A lysine projecting from a helix marked the binding site on the target, a bAvd-like domain-containing protein. Both chains of the starting antibody Fv converged on this residue. All structures and binding effects described here came from model predictions, and experiments might show something different.

Target sequence: MALAEELPVYKATYDLVLVIFTLAKNFTKEFKYTLGESLKNEAVTAVTNIYRANCTTEKTEYLKTARENIEVIRLYIRLLKDLHQISVKQLVFVNGHIENVSKQLAGWHKAQKDG

Starting design: VH: EVQLVESGGGLVQPGGSLRLSCAASGFIGDNYIINWVRQAPGKGLEWVGEIITVDDEDTTHYAESVKGRFTISRDDSKNSLYLQMNSLKTEDTAVYYCARNVIPVGIYGGDRDGGAPWGQGTTVTVSS VL: DIVMTQTPLSLSVTPGQPASISCKSSQSLDQFFGYFGLNWVLQKPGQSPQRLIYETSRRVSGVPDRFSGSGSGTDFTLKISRVEAEDVGVYYCMQEGDLYTFGQGTKLEIK

Backbone model:
Amino acid sequence: MALAEELPVYKATYDLVLVIFTLAKNFTKEFKYTLGESLKNEAVTAVTNIYRANCTTEKTEYLKTARENIEVIRLYIRLLKDLHQISVKQLVFVNGHIENVSKQLAGWHKAQKDG
Amino acid sequence: EVQLVESGGGLVQPGGSLRLSCAASGFIGDNYIINWVRQAPGKGLEWVGEIITVDDEDTTHYAESVKGRFTISRDDSKNSLYLQMNSLKTEDTAVYYCARNVIPVGIYGGDRDGGAPWGQGTTVTVSS
Amino acid sequence: DIVMTQTPLSLSVTPGQPASISCKSSQSLDQFFGYFGLNWVLQKPGQSPQRLIYETSRRVSGVPDRFSGSGSGTDFTLKISRVEAEDVGVYYCMQEGDLYTFGQGTKLEIK
Repeated sequence: MALAEELPVYKATYDLVLVIFTLAKNFTKEFKYTLGESLKNEAVTAVTNIYRANCTTEKTEYLKTARENIEVIRLYIRLLKDLHQISVKQLVFVNGHIENVSKQLAGWHKAQKDG
Repeated sequence: EVQLVESGGGLVQPGGSLRLSCAASGFIGDNYIINWVRQAPGKGLEWVGEIITVDDEDTTHYAESVKGRFTISRDDSKNSLYLQMNSLKTEDTAVYYCARNVIPVGIYGGDRDGGAPWGQGTTVTVSS
Repeated sequence: DIVMTQTPLSLSVTPGQPASISCKSSQSLDQFFGYFGLNWVLQKPGQSPQRLIYETSRRVSGVPDRFSGSGSGTDFTLKISRVEAEDVGVYYCMQEGDLYTFGQGTKLEIK
């Protein structure tokens, strides 16, 4: 069964979305509705592109865009840590999610180009 | 599986120094939390300090009983962490362990729990 | 600092019977989002400590399903549904959300 809910990378990205929304609850007002909103939108876009990649035969552009979304999330997370909105322990936690998604997307994207 | 092996324990006089090592066998990753924990003879587990490594930066914290005397550091080239212990006291006598924190990955998860090993310990005896 | 208090400190159990250990924290652990939830650690005789439960209720890989953790806020419980001889040792609860602190330990013996 090839439902999106059964895809490991979709599950990993869904978990990343939940982590990001949970972290964003604690951002101060100055960042919550600016950088925090951009971060949340990027995360939702990432999981949406993965969902769409599963639903189409021409997957390469959705996977490329999802990988770019993950890199922008990485940038925002590091920036929010430098702005003291994310603690060092929280950074370790979210980086684990980001790396898990990034590795799986890279593998899936490579499989589409090679095969 | 990552395994942690402590070494460097021994007998030392009060006021002396020792450096303990925590060597990882296998991939520990680029983002981790390692804690030093000790157990005095016949006693329970006591936290000593932590190192948080992320984005090539280290953050350390220490128990009040050792702050100013103990320092945690790492050497990536040797896949090792160190506990430098200075101005040792008799109450520092214990078995010292290094332990990696669990980093869970949410609702759908995956296999994350296997990355939380404890070392076998190294014995430090501080006596005249 | 978060203080962890375990009860009982000693437990003697007939093989095959259940066992239950309570752990109370001086502050709510809910503030740590479960990422740093309550942990249970077992130290078998002559061995180094090993983690059994993390994030309050998740078993470490290889831990038998007779071990279960539960709780929230300040009140947590480890249950062993059927104690076996290999379960002897000292059980510690531990939190890692604000530094790293342990309960006093509960010694489990078979009788």

Antibody residues carry the prefix H: (heavy) or L: (light), numbered sequentially along each chain; target residues have no prefix. The lysine, K89, formed a salt bridge with H:E50 and lay against H:I33, H:I52 and L:F36. CDR-H2 also covered V88, L91 and V92 and paired with R78 and K81. CDR-H3 stretched from F93 to D15, while CDR-L1 met T22.

## Candidate 1

H:I33Q + H:R112N was disfavored by the calculation relative to the start, which remained the working design. Glutamine still rested on K89, while H:N112 gave up only a marginal contact with N100. A polar amide may have suited the lysine's aliphatic stem less well than isoleucine, although neither replacement was tested alone.

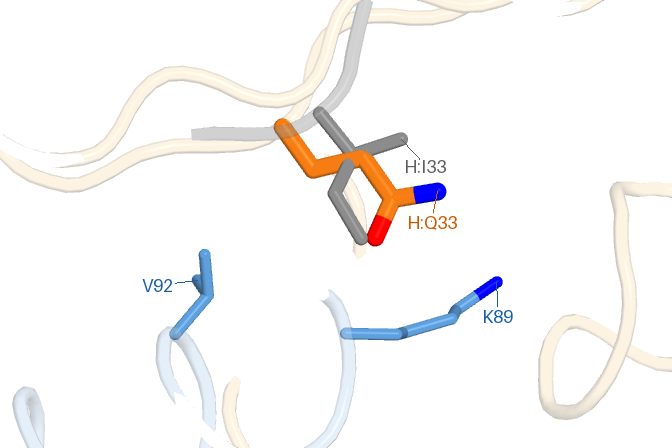
H:I33Q beside K89 and V92, with the old side chain in gray, the new one in orange and target residues in blue. Dashes in these pictures mark polar contacts in a single prediction; the discussion ignores those that don't recur across predictions.

## Candidate 2

H:V54R + H:I103W was expected to reduce affinity and was dropped. Valine had covered L91 and V92, whereas arginine lay against V88 and brought its positive charge near K81. Tryptophan kept the contact with F93 but exchanged V92 for K89. Charge repulsion and poorer coverage of V92 were both plausible costs.

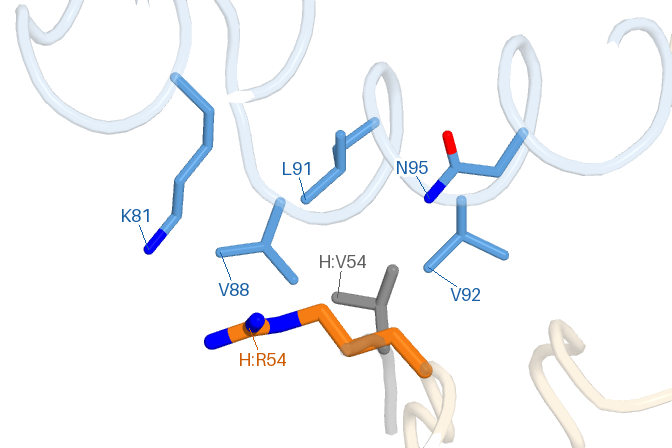
H:V54R with target residues K81, V88, L91, V92 and N95.

## Candidate 3

H:V105H + H:G109Y left predicted affinity about the same and was not kept. Histidine traded valine's packing on H97 for a backbone hydrogen bond with N100. Tyrosine lost glycine's backbone hydrogen bond with D15 and found no stable partner, while neighboring H:Y108 let go of Y14 and D15. The new bond may have offset these losses.

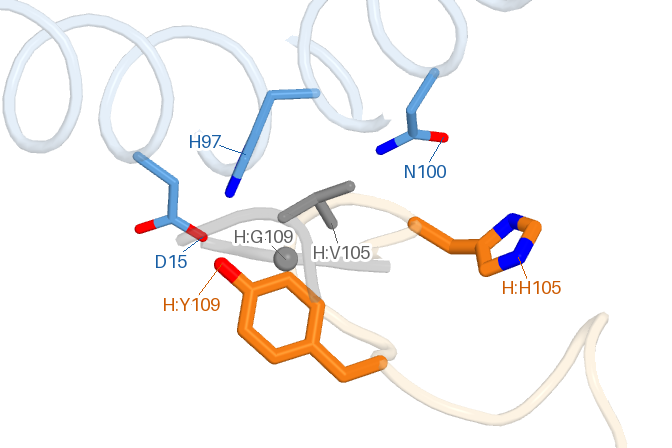
H:V105H + H:G109Y near D15, H97 and N100, with the old binder overlaid on the new pose.

## Candidate 4

H:D55Y + L:F33L was favored by the calculation and became the working design. Tyrosine gave up aspartate's salt bridge with R78 but preserved the hydrogen bond to N95 and lay against R78, L91 and N95. L:L33 retained T22 and also reached V19.

Elsewhere, H:N31 met N95, H:T59 met V88 and L:F32 met V19, although L:E96 lost its backbone hydrogen bond with K89. Broader packing probably explained the gain, which could not be assigned to either replacement alone.

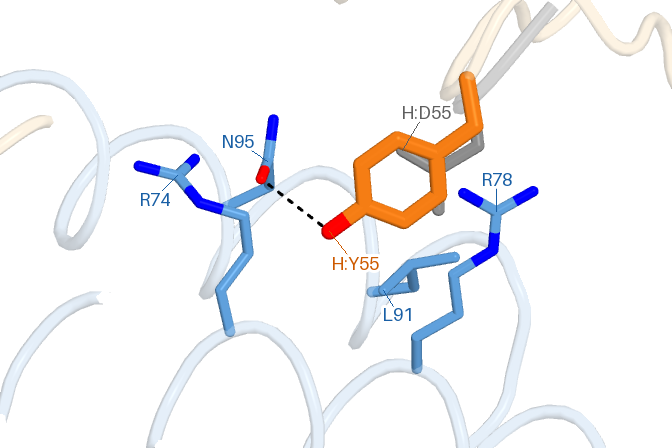
H:D55Y among R74, R78, L91 and N95.

## Candidate 5

With H:Y55D + L:Y35I, expected affinity was essentially unchanged, so the working design kept both tyrosines. Aspartate recovered the R78 salt bridge at the expense of the ring's packing and the hydrogen bond to N95. Isoleucine maintained contact with F93. Backbone hydrogen bonds appeared between H:P104 and H97 and between L:E96 and K89, perhaps compensating for the lost packing.

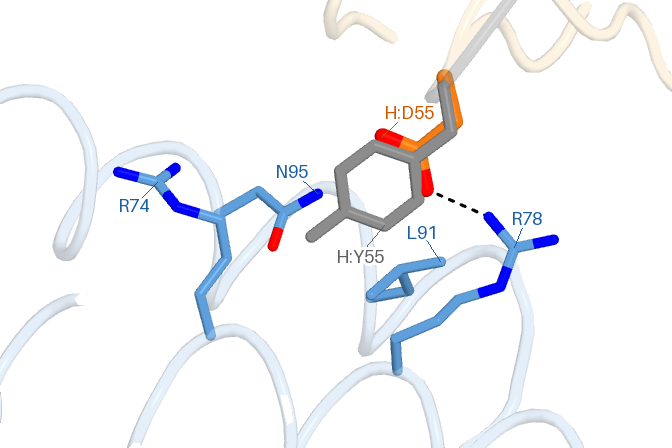
H:Y55D among R74, R78, L91 and N95.

## Candidate 6

H:P104D + H:G106R was neither favored nor disfavored, and the working design stood. Proline had rested on F93, but aspartate only grazed V92. Arginine made no lasting contact where glycine had brushed D15 and H97. The binder shifted, gaining contact between H:I33 and K89 while losing the backbone hydrogen bond between H:I107 and D15. The contacts did not explain why the losses were tolerated.

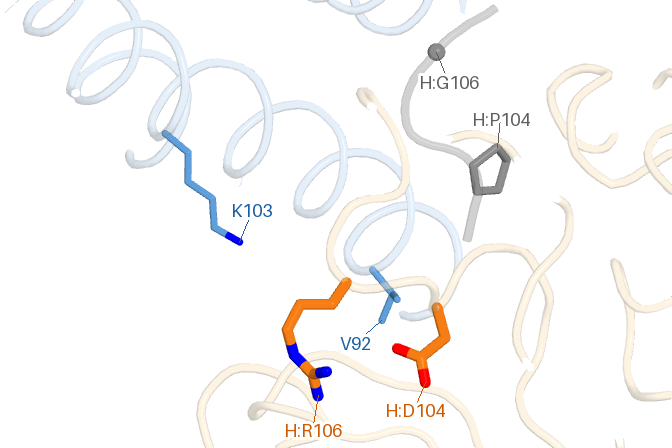
H:P104D + H:G106R near V92 and K103, with the old binder superimposed on the new pose.

## Candidate 7

H:G106S + L:F32D made little difference to predicted affinity and was set aside. Serine turned glycine's glancing approach to D15 into a hydrogen bond. Aspartate surrendered phenylalanine's packing on V19, T22, L23 and F93, and merely skimmed T22 and N26. The effects may have cancelled, or both may have been small.

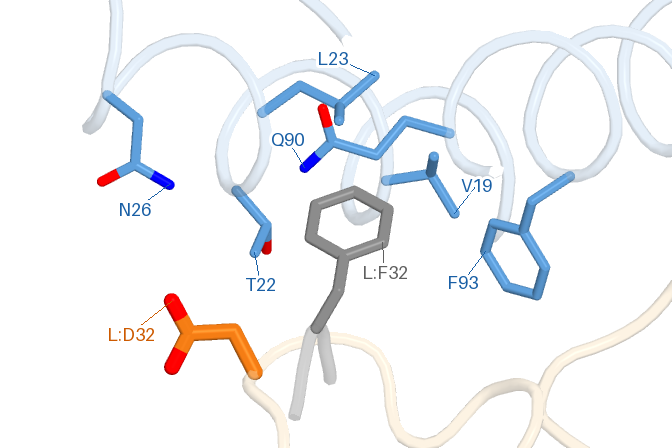
L:F32D with V19, T22, L23, N26, Q90 and F93.

## Candidate 8

At the same positions, H:G106L + L:F32L was expected to reduce affinity and was not adopted. H:L106 gained packing against D15, V19, F93 and H97, while L:L32 retained only T22. Elsewhere, H:T59 lost V88, H:I103 lost V92 and L:F36 lost K89. Fitting a leucine against the target may have disturbed the surrounding loops.

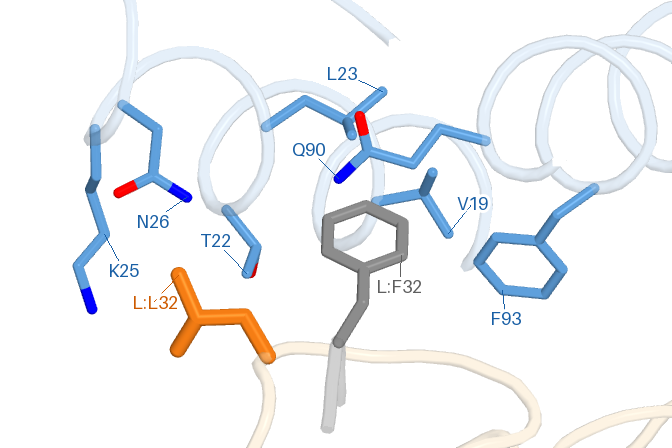
L:F32L with V19, T22, L23, K25, N26, Q90 and F93.

## Candidate 9

H:E50A + H:Y108L was strongly disfavored by the calculation and was discarded. Alanine removed the salt bridge with K89, and leucine kept none of tyrosine's packing on Y14, D15 and L18. K89 also lost a hydrogen bond from L:Y100, and L:L33 left V19 and T22. Depriving an enclosed lysine of its polar partners was a likely penalty, but it could not be separated from the loss of the aromatic ring.

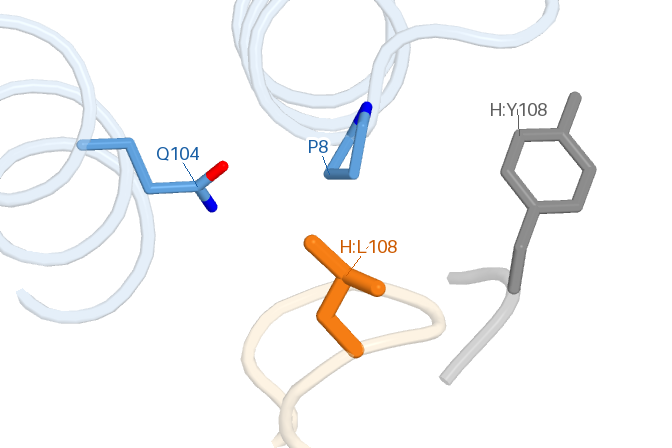
H:Y108L near P8 and Q104, with the old binder overlaid on the new pose.

## Candidate 10

For H:Y55E + H:T59F, the expectation was reduced affinity, and the working design was retained. Glutamate formed a salt bridge with R78 but lacked tyrosine's contacts with L91 and N95. Phenylalanine touched V88, as threonine had. H:N31 lost its packing on N95 and its hydrogen bond to the V92 backbone. Since aspartate at H:55 had been tolerated in candidate 5, negative charge alone seemed an unlikely cause.

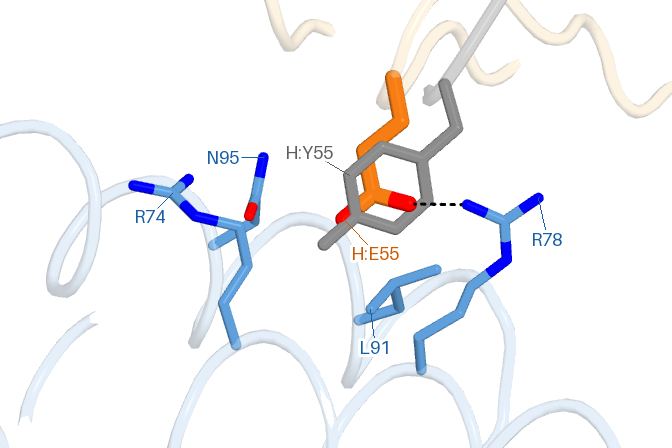
H:Y55E among R74, R78, L91 and N95.

## Candidate 11

H:Y32S + H:I107R was expected to enhance affinity, and both replacements entered the working design. Arginine preserved the backbone hydrogen bond with D15 and added a salt bridge to it. Neither residue at H:32 engaged the target steadily, but adjacent H:N31 gained a hydrogen bond to N95. H:V105 also gained a backbone hydrogen bond with N100, while H:Y108 lost packing on Y14 and D15. Charge pairing was the most direct explanation, though serine may have contributed indirectly.

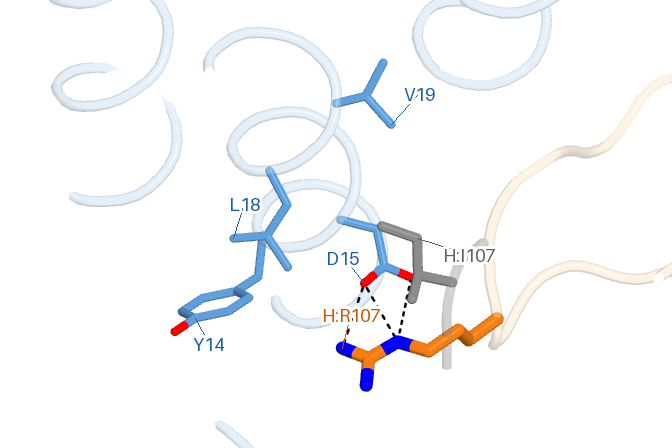
H:I107R beside Y14, D15, L18 and V19.

## Candidate 12

The pair H:P104L + L:E96D was disfavored by the calculation and went no further. Leucine only brushed F93 and H97, where proline had sat against F93. L:D96 formed a backbone hydrogen bond with K89, which glutamate had scarcely touched, but H:V105 lost its bond with N100. Removing proline may have altered the loop, although its loss in candidate 6 had been tolerated.

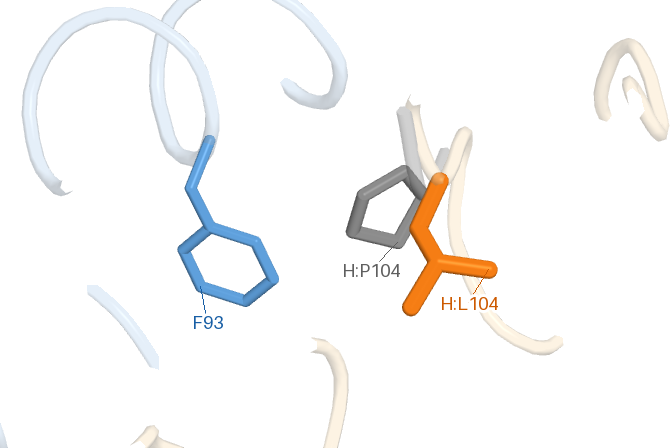
H:P104L beside F93.

## Candidate 13

L:F32D + L:L33V was expected to enhance affinity and was carried forward. By this stage L:F32 had no stable target contact, so aspartate, which grazed T22, sacrificed little. Leucine had reached only V19, whereas valine nestled among V19, T22, L23, Q90 and F93 and made a backbone hydrogen bond with Q90. L:F36 gained K89 and V92. Together, the smaller side chains may have let CDR-L1 settle closer.

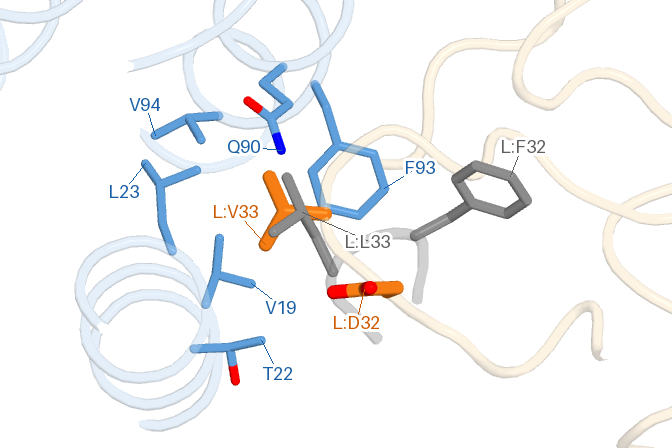
L:F32D + L:L33V with V19, T22, L23, Q90, F93 and V94.

## Candidate 14

H:I33E + L:V33L was expected to reduce affinity sharply and was rejected. Glutamate exchanged isoleucine's packing on V92 for a salt bridge with K89, which already had H:E50 as a partner. Leucine kept most of valine's contacts but lost Q90, including the backbone hydrogen bond. L:F36 also left V92. The added salt bridge apparently could not repay these losses and the likely cost of burying another carboxylate.

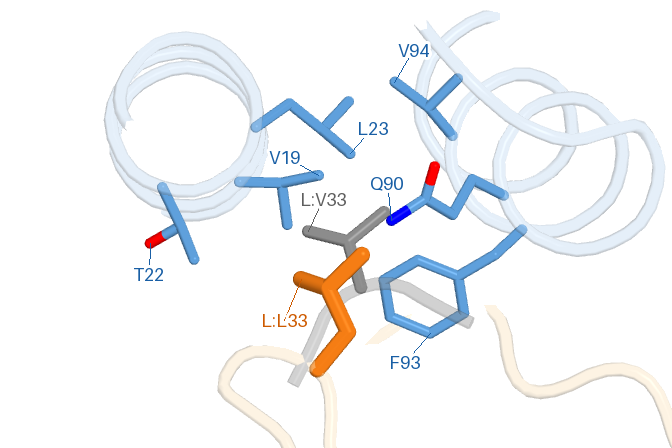
L:V33L with V19, T22, L23, Q90, F93 and V94.

## The resulting design

Candidate 13 was the best design overall. It carried H:Y32S + H:D55Y + H:I107R + L:F32D + L:F33V and was strongly favored over the start by the calculation, with a confidently predicted interface.

Final design: VH: EVQLVESGGGLVQPGGSLRLSCAASGFIGDNSIINWVRQAPGKGLEWVGEIITVYDEDTTHYAESVKGRFTISRDDSKNSLYLQMNSLKTEDTAVYYCARNVIPVGRYGGDRDGGAPWGQGTTVTVSS VL: DIVMTQTPLSLSVTPGQPASISCKSSQSLDQDVGYFGLNWVLQKPGQSPQRLIYETSRRVSGVPDRFSGSGSGTDFTLKISRVEAEDVGVYYCMQEGDLYTFGQGTKLEIK

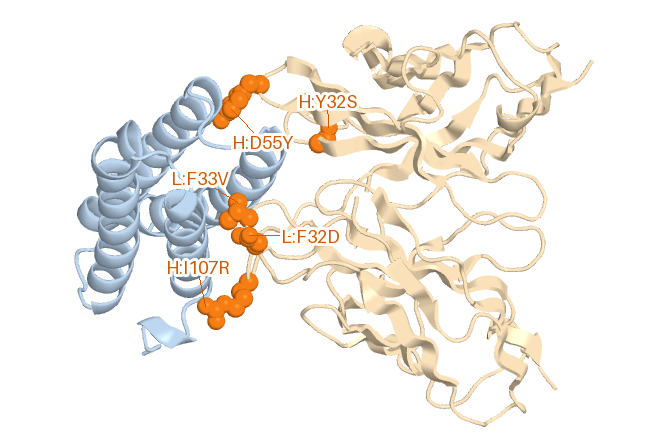
The whole final complex, with the target in pale blue, the binder in pale orange and side chains that differ from the start as orange spheres.

## What the target preferred

Because replacements came in pairs, preferences at individual positions remained inferences. The predictions favored complementary charges around a hydrophobic center: an acid at H:50 for K89 and arginine at H:107 for D15, alongside the unvaried pairing of H:E57 with K81. Aliphatic side chains at H:33, H:54 and H:103 covered V92, and a compact valine at L:33 fitted between V19, L23 and F93 while allowing a backbone hydrogen bond with Q90. Tyrosine at H:55 suited R78 and L91, though aspartate was tolerated, and H:Y108 finished against P8 and K11.

The calculation disfavored designs that put polar residues at H:33, placed positive charge near K81, uncovered V92 through bulkier side chains, or removed H:E50 and H:Y108 together. Candidates with a new salt bridge were not favored when it replaced that position's hydrophobic packing.